Minibinder mutants against a bacterial thioredoxin-dependent peroxiredoxin

Target sequence: MPATTLVDGEGKTIELREKIGRPLVVYFYPKDDTFGCTKEACTFRDHYEDFLGAGADVIGVSRDDAESHAKFKAQNRLPFMLLTDPGGKVANAWNVKGPLGLPGRVTFVFDKAGVLRHKFESAIRFGKHVEEALEMVKKLARG

Starting binder: NPPFDPEESERLKRMIRILIRMIERVAGAGRPEVQEVRRLLLRTMDNAESDEELEDVVAFAAETLMMILEQ

Predicted complex (target, then binder):
């Protein structure tokens, strides 16, 4: 897992390496409150108990600020953390890019040792981001 | 329920084509990146295996248009 600096809803710096010790799903999405991002987040929400049951956690990352994330979480009852990537620095470092210079949509799964085990990039297949991440964390739980 | 309702599928495909034209008008049809988005949308529409997949294409196209207009 590369070193990262993201910002939580209270303006505190979060280093993802500090979450090593369990499988971690980190998904980057373009922007709060779009149709695609809402569908993707709600699909992660609907399967969140399955992720927890497999020993994993889920984190969403976008360039949106804490106020936007708070509204997006409340409106859609999202139970997982949303972190701010100021200026898209982490997305750029992880090669997350979207069409037309827009922010990208990519899901990463890290194992409990912080090793990258799965990466899925798709602008459109919202449900597949969740399906493949869940399949990977279940596989990690068995082995 | 079958994966497609013919009337709904045609409605969704018409929406996708309209959104493509709007993206082209706003972002410039002559740009290679815009033509790549057009090809992605059309290919995904043509390969869709259900109306739900067509709805995802509509959602992404609408999201893309909204984000372009907000720039």
């Amino acid at each position: 897992m590369p070193a990262t600096t993201l910002v939580d809803g209270e303006g505190k710096t979060i280093e993802l390496r500090e979450k090593i010790g369990r499988p971690l799903v980190v998904y980057f999405y373009p922007k709060d409150d779009t149709f695609g991002c809402t569908k993707e987040a709600c699909t992660f929400r609907d399967h969140y108990e399955d992720f927890l049951g497999a020993g994993a956690d889920v984190i969403g990352v976008s360039r949106d600020d804490a106020e936007s994330h708070a509204k997006f979480k409340a409106q859609n009852r999202l139970p997982f953390m949303l972190l701010t990537d100021p200026g898209g620095k982490v997305a750029n470092a992880w090669n997350v890019k979207g069409p037309l210079g827009l922010p990208g949509r990519v899901t990463f799964v890290f194992d409990k040792a912080g090793v990258l085990r799965h990466k899925f990039e798709s602008a459109i297949r919202f449900g597949k981001h969740v399906e493949e991440a869940l399949e990977m964390v279940k596989k990690l739980a068995r082995g | 329920n079958p994966p497609f309702d013919p009337e709904e599928s045609e409605r969704l495909k018409r929406m996708i084509r309209i959104l493509i034209r709007m993206i082209e008008r706003v972002a410039g049809a002559g740009r290679p990146e815009v033509q790549e988005v057009r090809r992605l949308l059309l290919r995904t529409m043509d390969n869709a295996e259900s109306d739900e997949e067509l709805e995802d294409v509509v959602a992404f196209a609408a999201e893309t248009l909204m984000m372009i207009l907000e720039q």

All structures here were generated by a model, and all effects on binding were predicted from them rather than measured.

Against the target, Phe60Pro + Glu63Arg made for a far worse predicted binder than the starting design, with no reliable pose. In binder helix 3, Phe60 had packed on target Pro99, Ala123 and Ile124, while Glu63 hydrogen-bonded to target Thr34 and the Gly36 and Cys37 backbone and paired with target Arg105. Proline probably disrupted the helix, and arginine would repel Arg105.

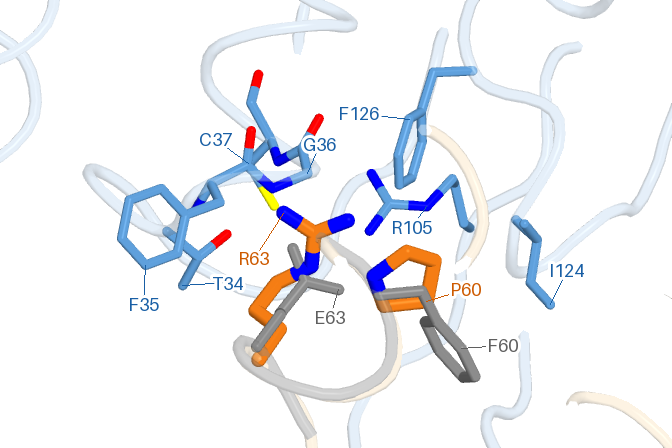
Glu63Arg and Phe60Pro laid onto the earlier pose near target Thr34, Arg105 and Ile124, with old side chains gray, new ones orange and target residues blue. Here and below, any dashes link polar atoms that lie close in one sampled model; the description keeps to bonds found in a majority of the models.

Under Glu33Val + Val57Leu + Met67Tyr, the predicted interface became far weaker. Binder positions 33 and 57 had been marginal, but Met67 had nestled among target Pro30, Lys31, Leu102 and Pro103. A rigid ring may not have fitted there, though the mutant gave no dependable pose to inspect.

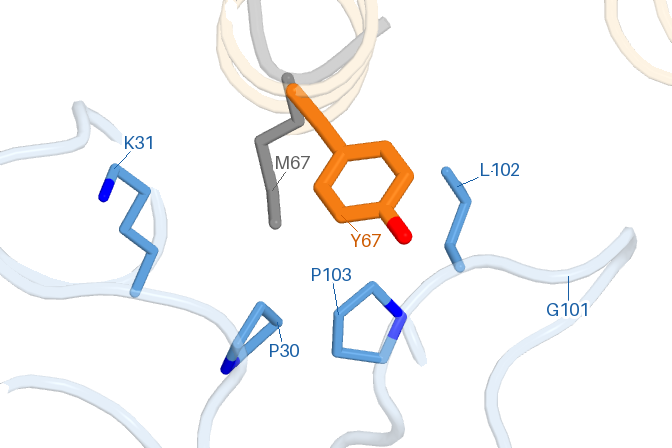
Met67Tyr beside target Pro30, Lys31, Leu102 and Pro103.

For predicted binding, Glu33Tyr + Asp56Phe + Phe60Val was severely detrimental, and placement on the target was again uncertain. Likely costs were the loss of binder Asp56's salt bridge to target Lys39 and the replacement of the Phe60 ring with a much shorter side chain.

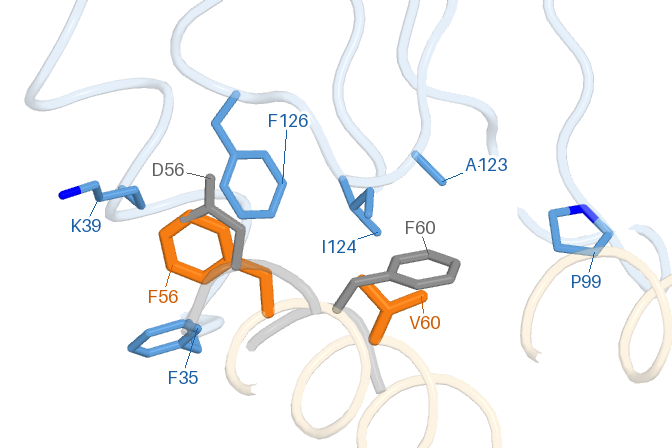
Asp56Phe and Phe60Val near target Lys39, Ile124 and Phe126.

Thr44His + Met66Arg + Ile68Val left predicted binding about the same. Binder His44 rested on target Ile124 as threonine had. Arg66 added a hydrogen bond to the backbone of target Asp33, while Val68 loosened its hold on target Leu100. Gains and losses may have cancelled, and the starting design remained the incumbent.

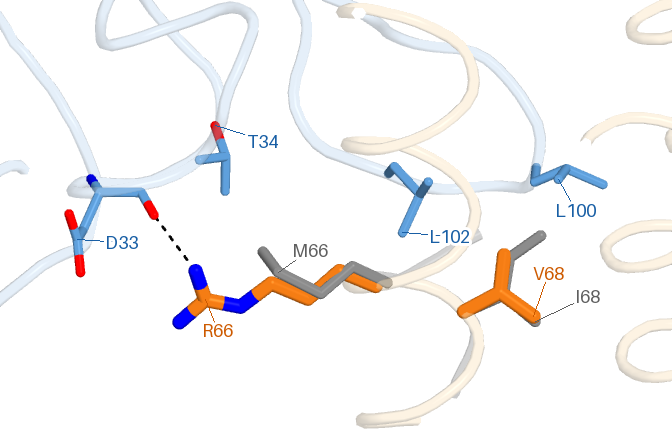
Met66Arg and Ile68Val near target Asp33, Thr34, Leu100 and Leu102.

Against the target, Val37Phe + Ala59Phe made for a better predicted binder. In binder helix 2, Phe37 extended valine's contact with target Leu100 to Pro99. Phe59 kept alanine's target partners, Phe35 and Phe126, and also reached Lys39. The rings plausibly buried more nonpolar surface, and both were carried into the new incumbent.

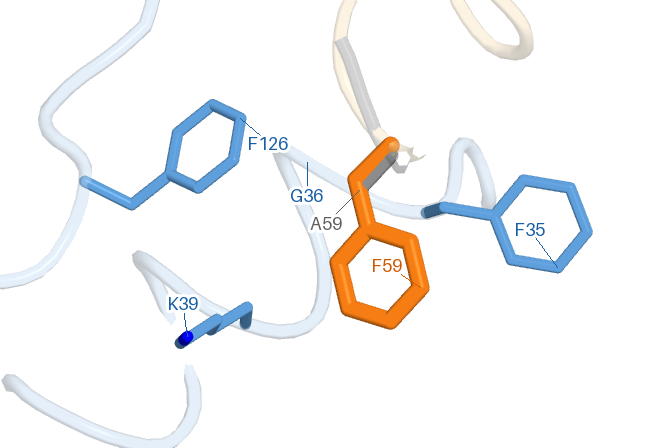
Ala59Phe beside target Phe35, Lys39 and Phe126.

Under Ile23Trp + Phe59Ile + Met67Ala, the modelled interface became weaker. Binder Trp23 only grazed target Leu100, as isoleucine had, and Ile59 fell short of target Lys39. Ala67 gave up nearly all of methionine's packing, a loss that new salt bridges to target Arg125 apparently could not offset.

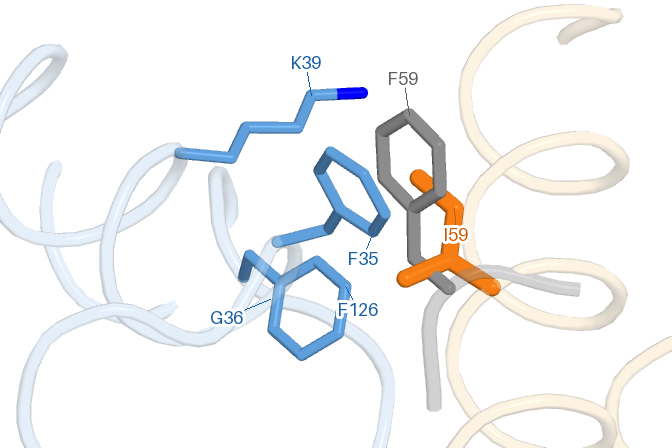
Phe59Ile beside target Phe35, Lys39 and Phe126.

For predicted binding, Ile23Val + Phe59Leu + Thr64Ser was beneficial, and all three entered the incumbent. Val23, in binder helix 1, now packed on target Leu100, as did binder Ile68. Leu59 held target Phe35 and Phe126 but missed Lys39, and Ser64 stayed marginal. A closer fit around Leu100 may explain the gain.

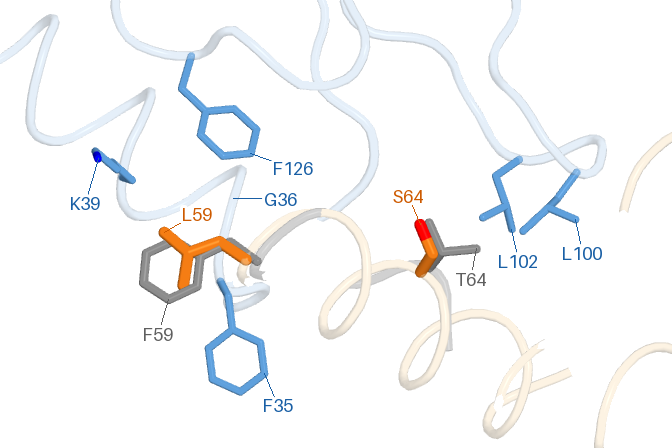
Phe59Leu and Thr64Ser near target Phe35, Leu100, Leu102 and Phe126.

Phe37Ile + Leu41Trp + Met67Ile made predicted binding far weaker, leaving no credible pose. Binder Phe37 had covered target Leu100, and Leu41 had only brushed target Ile124. Tryptophan may have crowded that edge, and branched isoleucine may have lacked Met67's reach toward target Pro30 and Pro103.

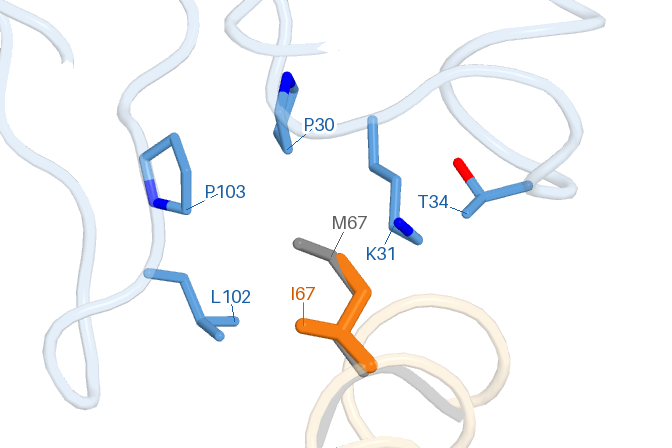
Met67Ile beside target Pro30, Lys31, Leu102 and Pro103.

Against the target, Leu40Tyr + Asp56Val + Glu63Asn made for a far worse predicted binder that could not be placed with confidence. It altered the binder's contact with target Ile124 and removed the acids facing target Lys39 and Arg105. Short, neutral asparagine was probably a poor substitute in Glu63's polar network.

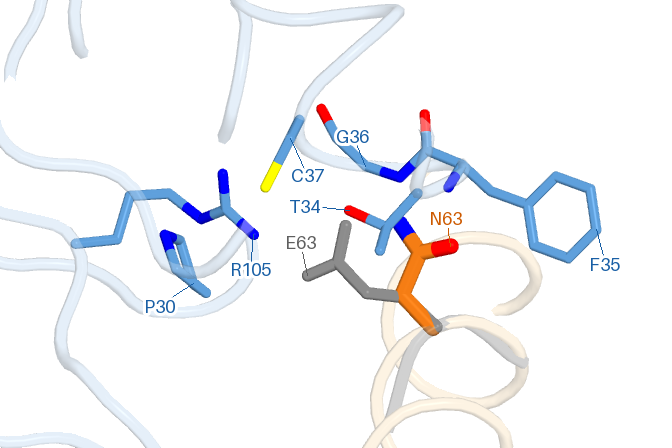
Glu63Asn laid onto the earlier pose near target Thr34, Gly36, Cys37 and Arg105.

Under Val23Phe + Leu59Ile + Phe60Met, the computed interface became far weaker. Binder positions 23 and 59 kept their partners, but Met60 held only target Ile124, losing Pro99 and Ala123. Binder Glu63 also lost its hydrogen bond to target Thr34. The flat ring at 60 seemed hard to replace.

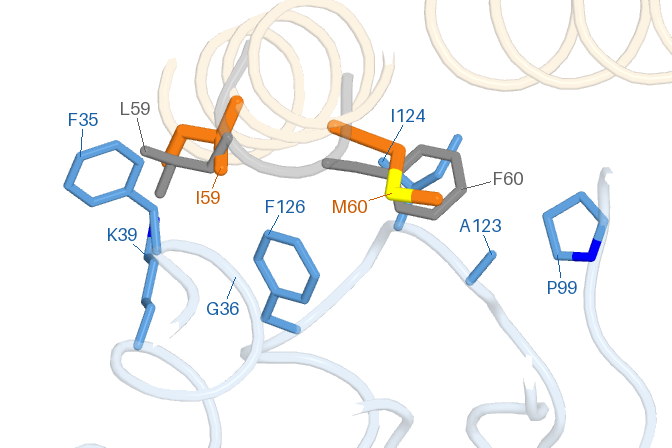
Phe60Met and Leu59Ile near target Phe35, Pro99, Ala123 and Ile124.

For predicted binding, Met22Gln + Thr44His + Leu69Arg was beneficial, and the mutant became the incumbent. Binder positions 22 and 69 made no lasting target contact before or after, and His44 kept threonine's partner, target Ile124. Binder Leu40 gained target Pro99, and Ile68 moved from target Leu100 to Leu102. These small shifts did not clearly explain the gain.

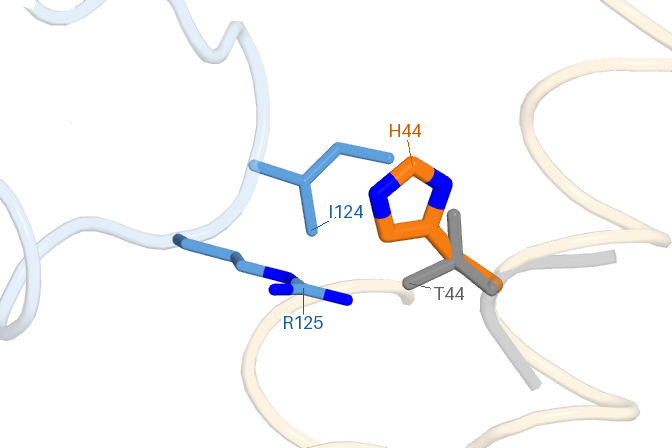
Thr44His beside target Ile124 and Arg125.

Leu40Phe + Asp56Glu + Glu63Gln made predicted binding far weaker. Binder Phe40 traded target Pro99 for Ala123, and Glu56 left target Lys39 for Arg125 and the nearby backbone. Gln63 kept glutamate's hydrogen bonds but lost the salt bridge to target Arg105, suggesting that the charge itself mattered.

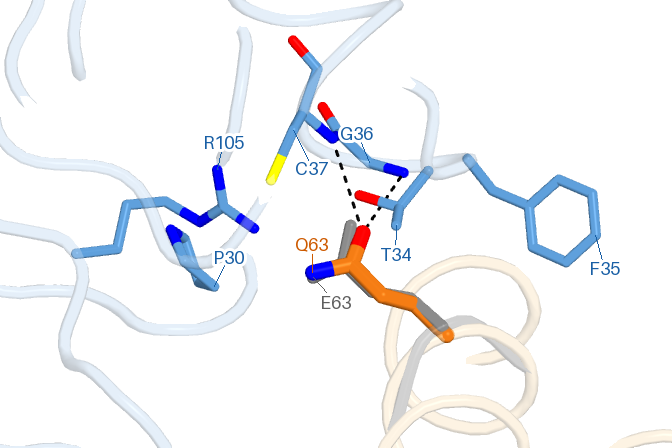
Glu63Gln beside target Thr34, Gly36, Cys37 and Arg105.

Against the target, Leu59Asn + Phe60Leu made for a far worse predicted binder. Binder Asn59 put a polar amide against target Phe35 and Phe126 and lost Lys39, which leucine reached in this incumbent. Leu60 let go of target Pro99. Both changes probably weakened the nonpolar packing.

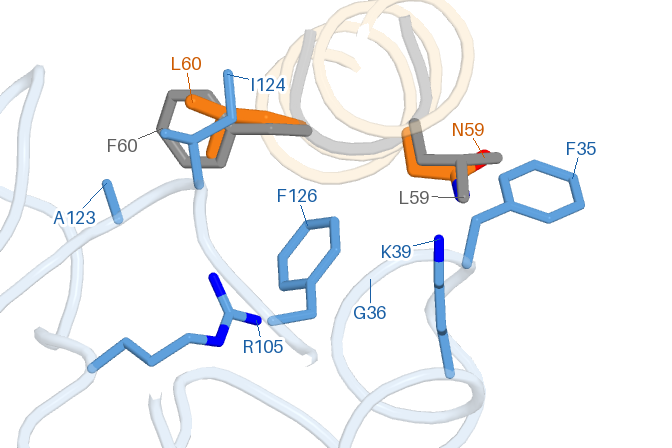
Phe60Leu and Leu59Asn near target Phe35, Ala123, Ile124 and Phe126.

Under Leu40Val + Leu41Phe + Phe60Ile, the modelled interface became far weaker. Binder Val40 withdrew from target Pro99 and Ile124, although Phe41 now rested on Ile124. Ile60 gained target Phe126 but lost Pro99, so an aliphatic side chain again failed to span what the ring had covered.

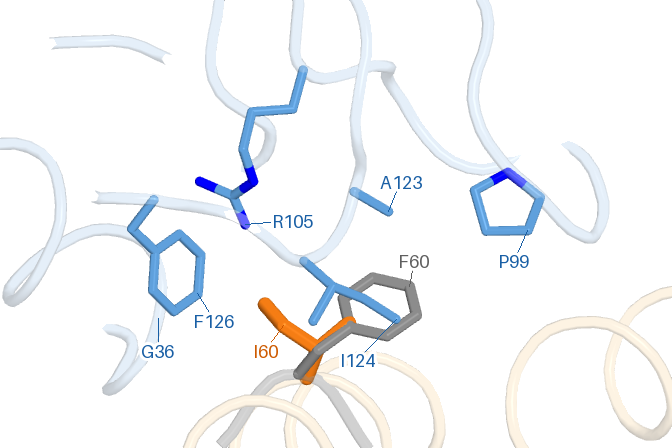
Phe60Ile near target Pro99, Ala123, Ile124 and Phe126.

For predicted binding, Glu52Arg + Asp56Tyr + Ile68Thr was strongly detrimental. Binder Glu52 and Asp56 had both paired with target Lys39. Tyr56 could only pack against it, and Arg52 brought a like charge close, probably turning attraction into repulsion. Thr68 also loosened the contact with target Leu102.

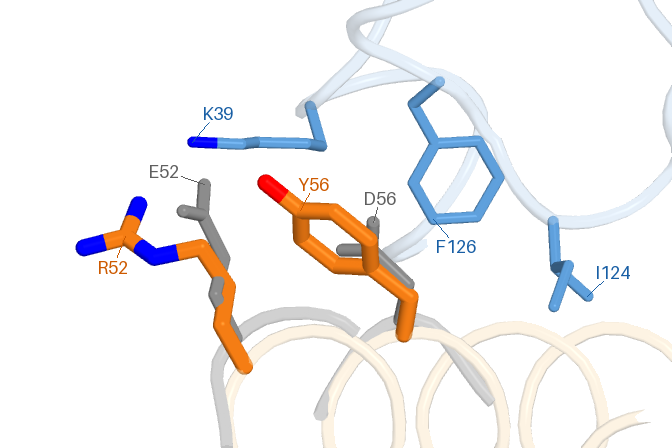
Asp56Tyr and Glu52Arg near target Lys39 and Phe126.

Val23Thr + Asp56Glu + Leu59Pro made predicted binding far weaker. Binder Thr23 slipped back from target Leu100. Glu56 again turned to target Arg125, and Lys39 lost both its salt bridges. Pro59 still met target Phe35 and Phe126 but probably strained binder helix 3.

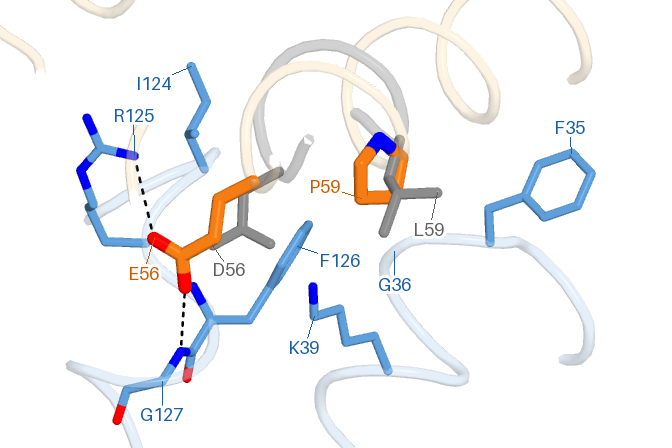
Asp56Glu and Leu59Pro near target Phe35, Lys39, Arg125 and Phe126.

Against the target, Phe37Val + Glu52Trp + Leu59Trp made for a far worse predicted binder, without a trustworthy pose. It shrank the binder's cover over target Leu100 and removed an acid from target Lys39. Although phenylalanine had fitted at 59, tryptophan may have been too large.

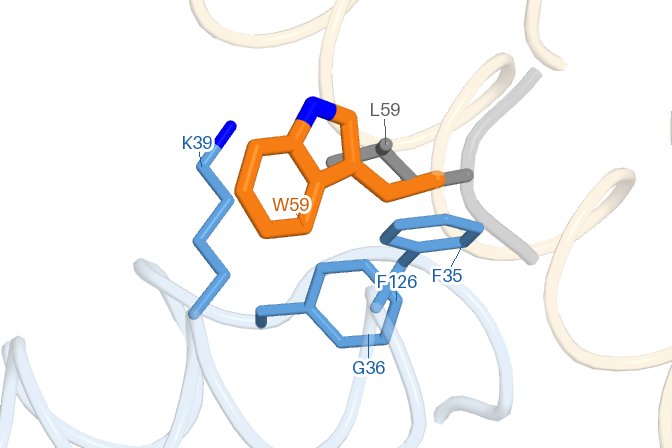
Leu59Trp beside target Phe35, Lys39 and Phe126.

Under Leu41Val + Asp56Leu + Met67His, the computed interface became far weaker and the binder shifted. Its Val41 lost touch with the target, and Leu56 could not pair with target Lys39. His67 hydrogen-bonded to the backbone of target Leu100 but abandoned Pro30, Lys31 and Pro103, apparently a poor exchange.

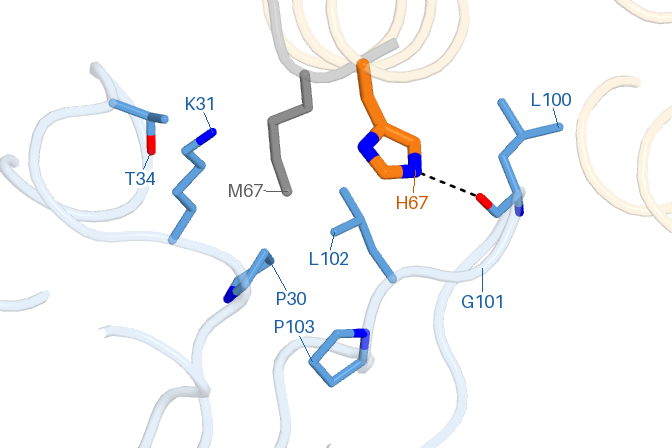
Met67His near target Pro30, Lys31, Leu100 and Leu102.

For predicted binding, Phe37Ala + Leu59Lys was detrimental. Binder Ala37 still met target Leu100, but with less surface. Lys59 kept leucine's contacts while placing a positive charge near target Lys39. Either change could have accounted for the decline.

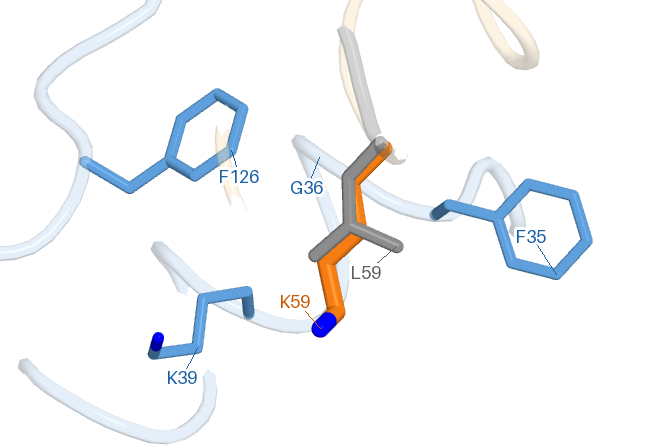
Leu59Lys beside target Phe35, Lys39 and Phe126.

The best design overall carried Met22Gln + Ile23Val + Val37Phe + Thr44His + Ala59Leu + Thr64Ser + Leu69Arg. It was predicted to bind far better than the starting design, with a confidently modelled interface.

Final binder: NPPFDPEESERLKRMIRILIRQVERVAGAGRPEVQEFRRLLLRHMDNAESDEELEDVVLFAAESLMMIREQ

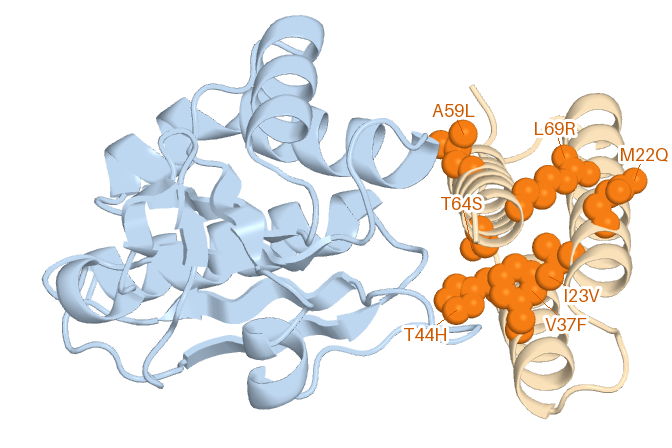
The whole final complex, with the target pale blue, the binder pale orange and side chains that differ from the start as orange spheres.

Because mutations always came in groups, preferences at single positions were inferred. The predictions favored an interface carried by binder helix 3: aromatic Phe60 across target Pro99, Ala123 and Ile124, negatively charged Glu63 against target Arg105 and the Thr34 to Cys37 loop, and flexible Met67 among target Pro30, Lys31, Leu102 and Pro103. They also favored Glu52 and the short acid Asp56 facing target Lys39, with leucine or phenylalanine at 59 against target Phe35 and Phe126. From the other binder helices, they favored nonpolar cover, with Val23 and Phe37 on target Leu100 and Leu40 on target Pro99 and Ile124.

The predictions disfavored proline in helix 3, positive charge near target Lys39 or Arg105, and polar, beta-branched or very bulky residues at binder position 59. Every mutant that replaced binder Asp56, Phe60, Glu63 or Met67 was predicted to bind worse, even when it made new contacts.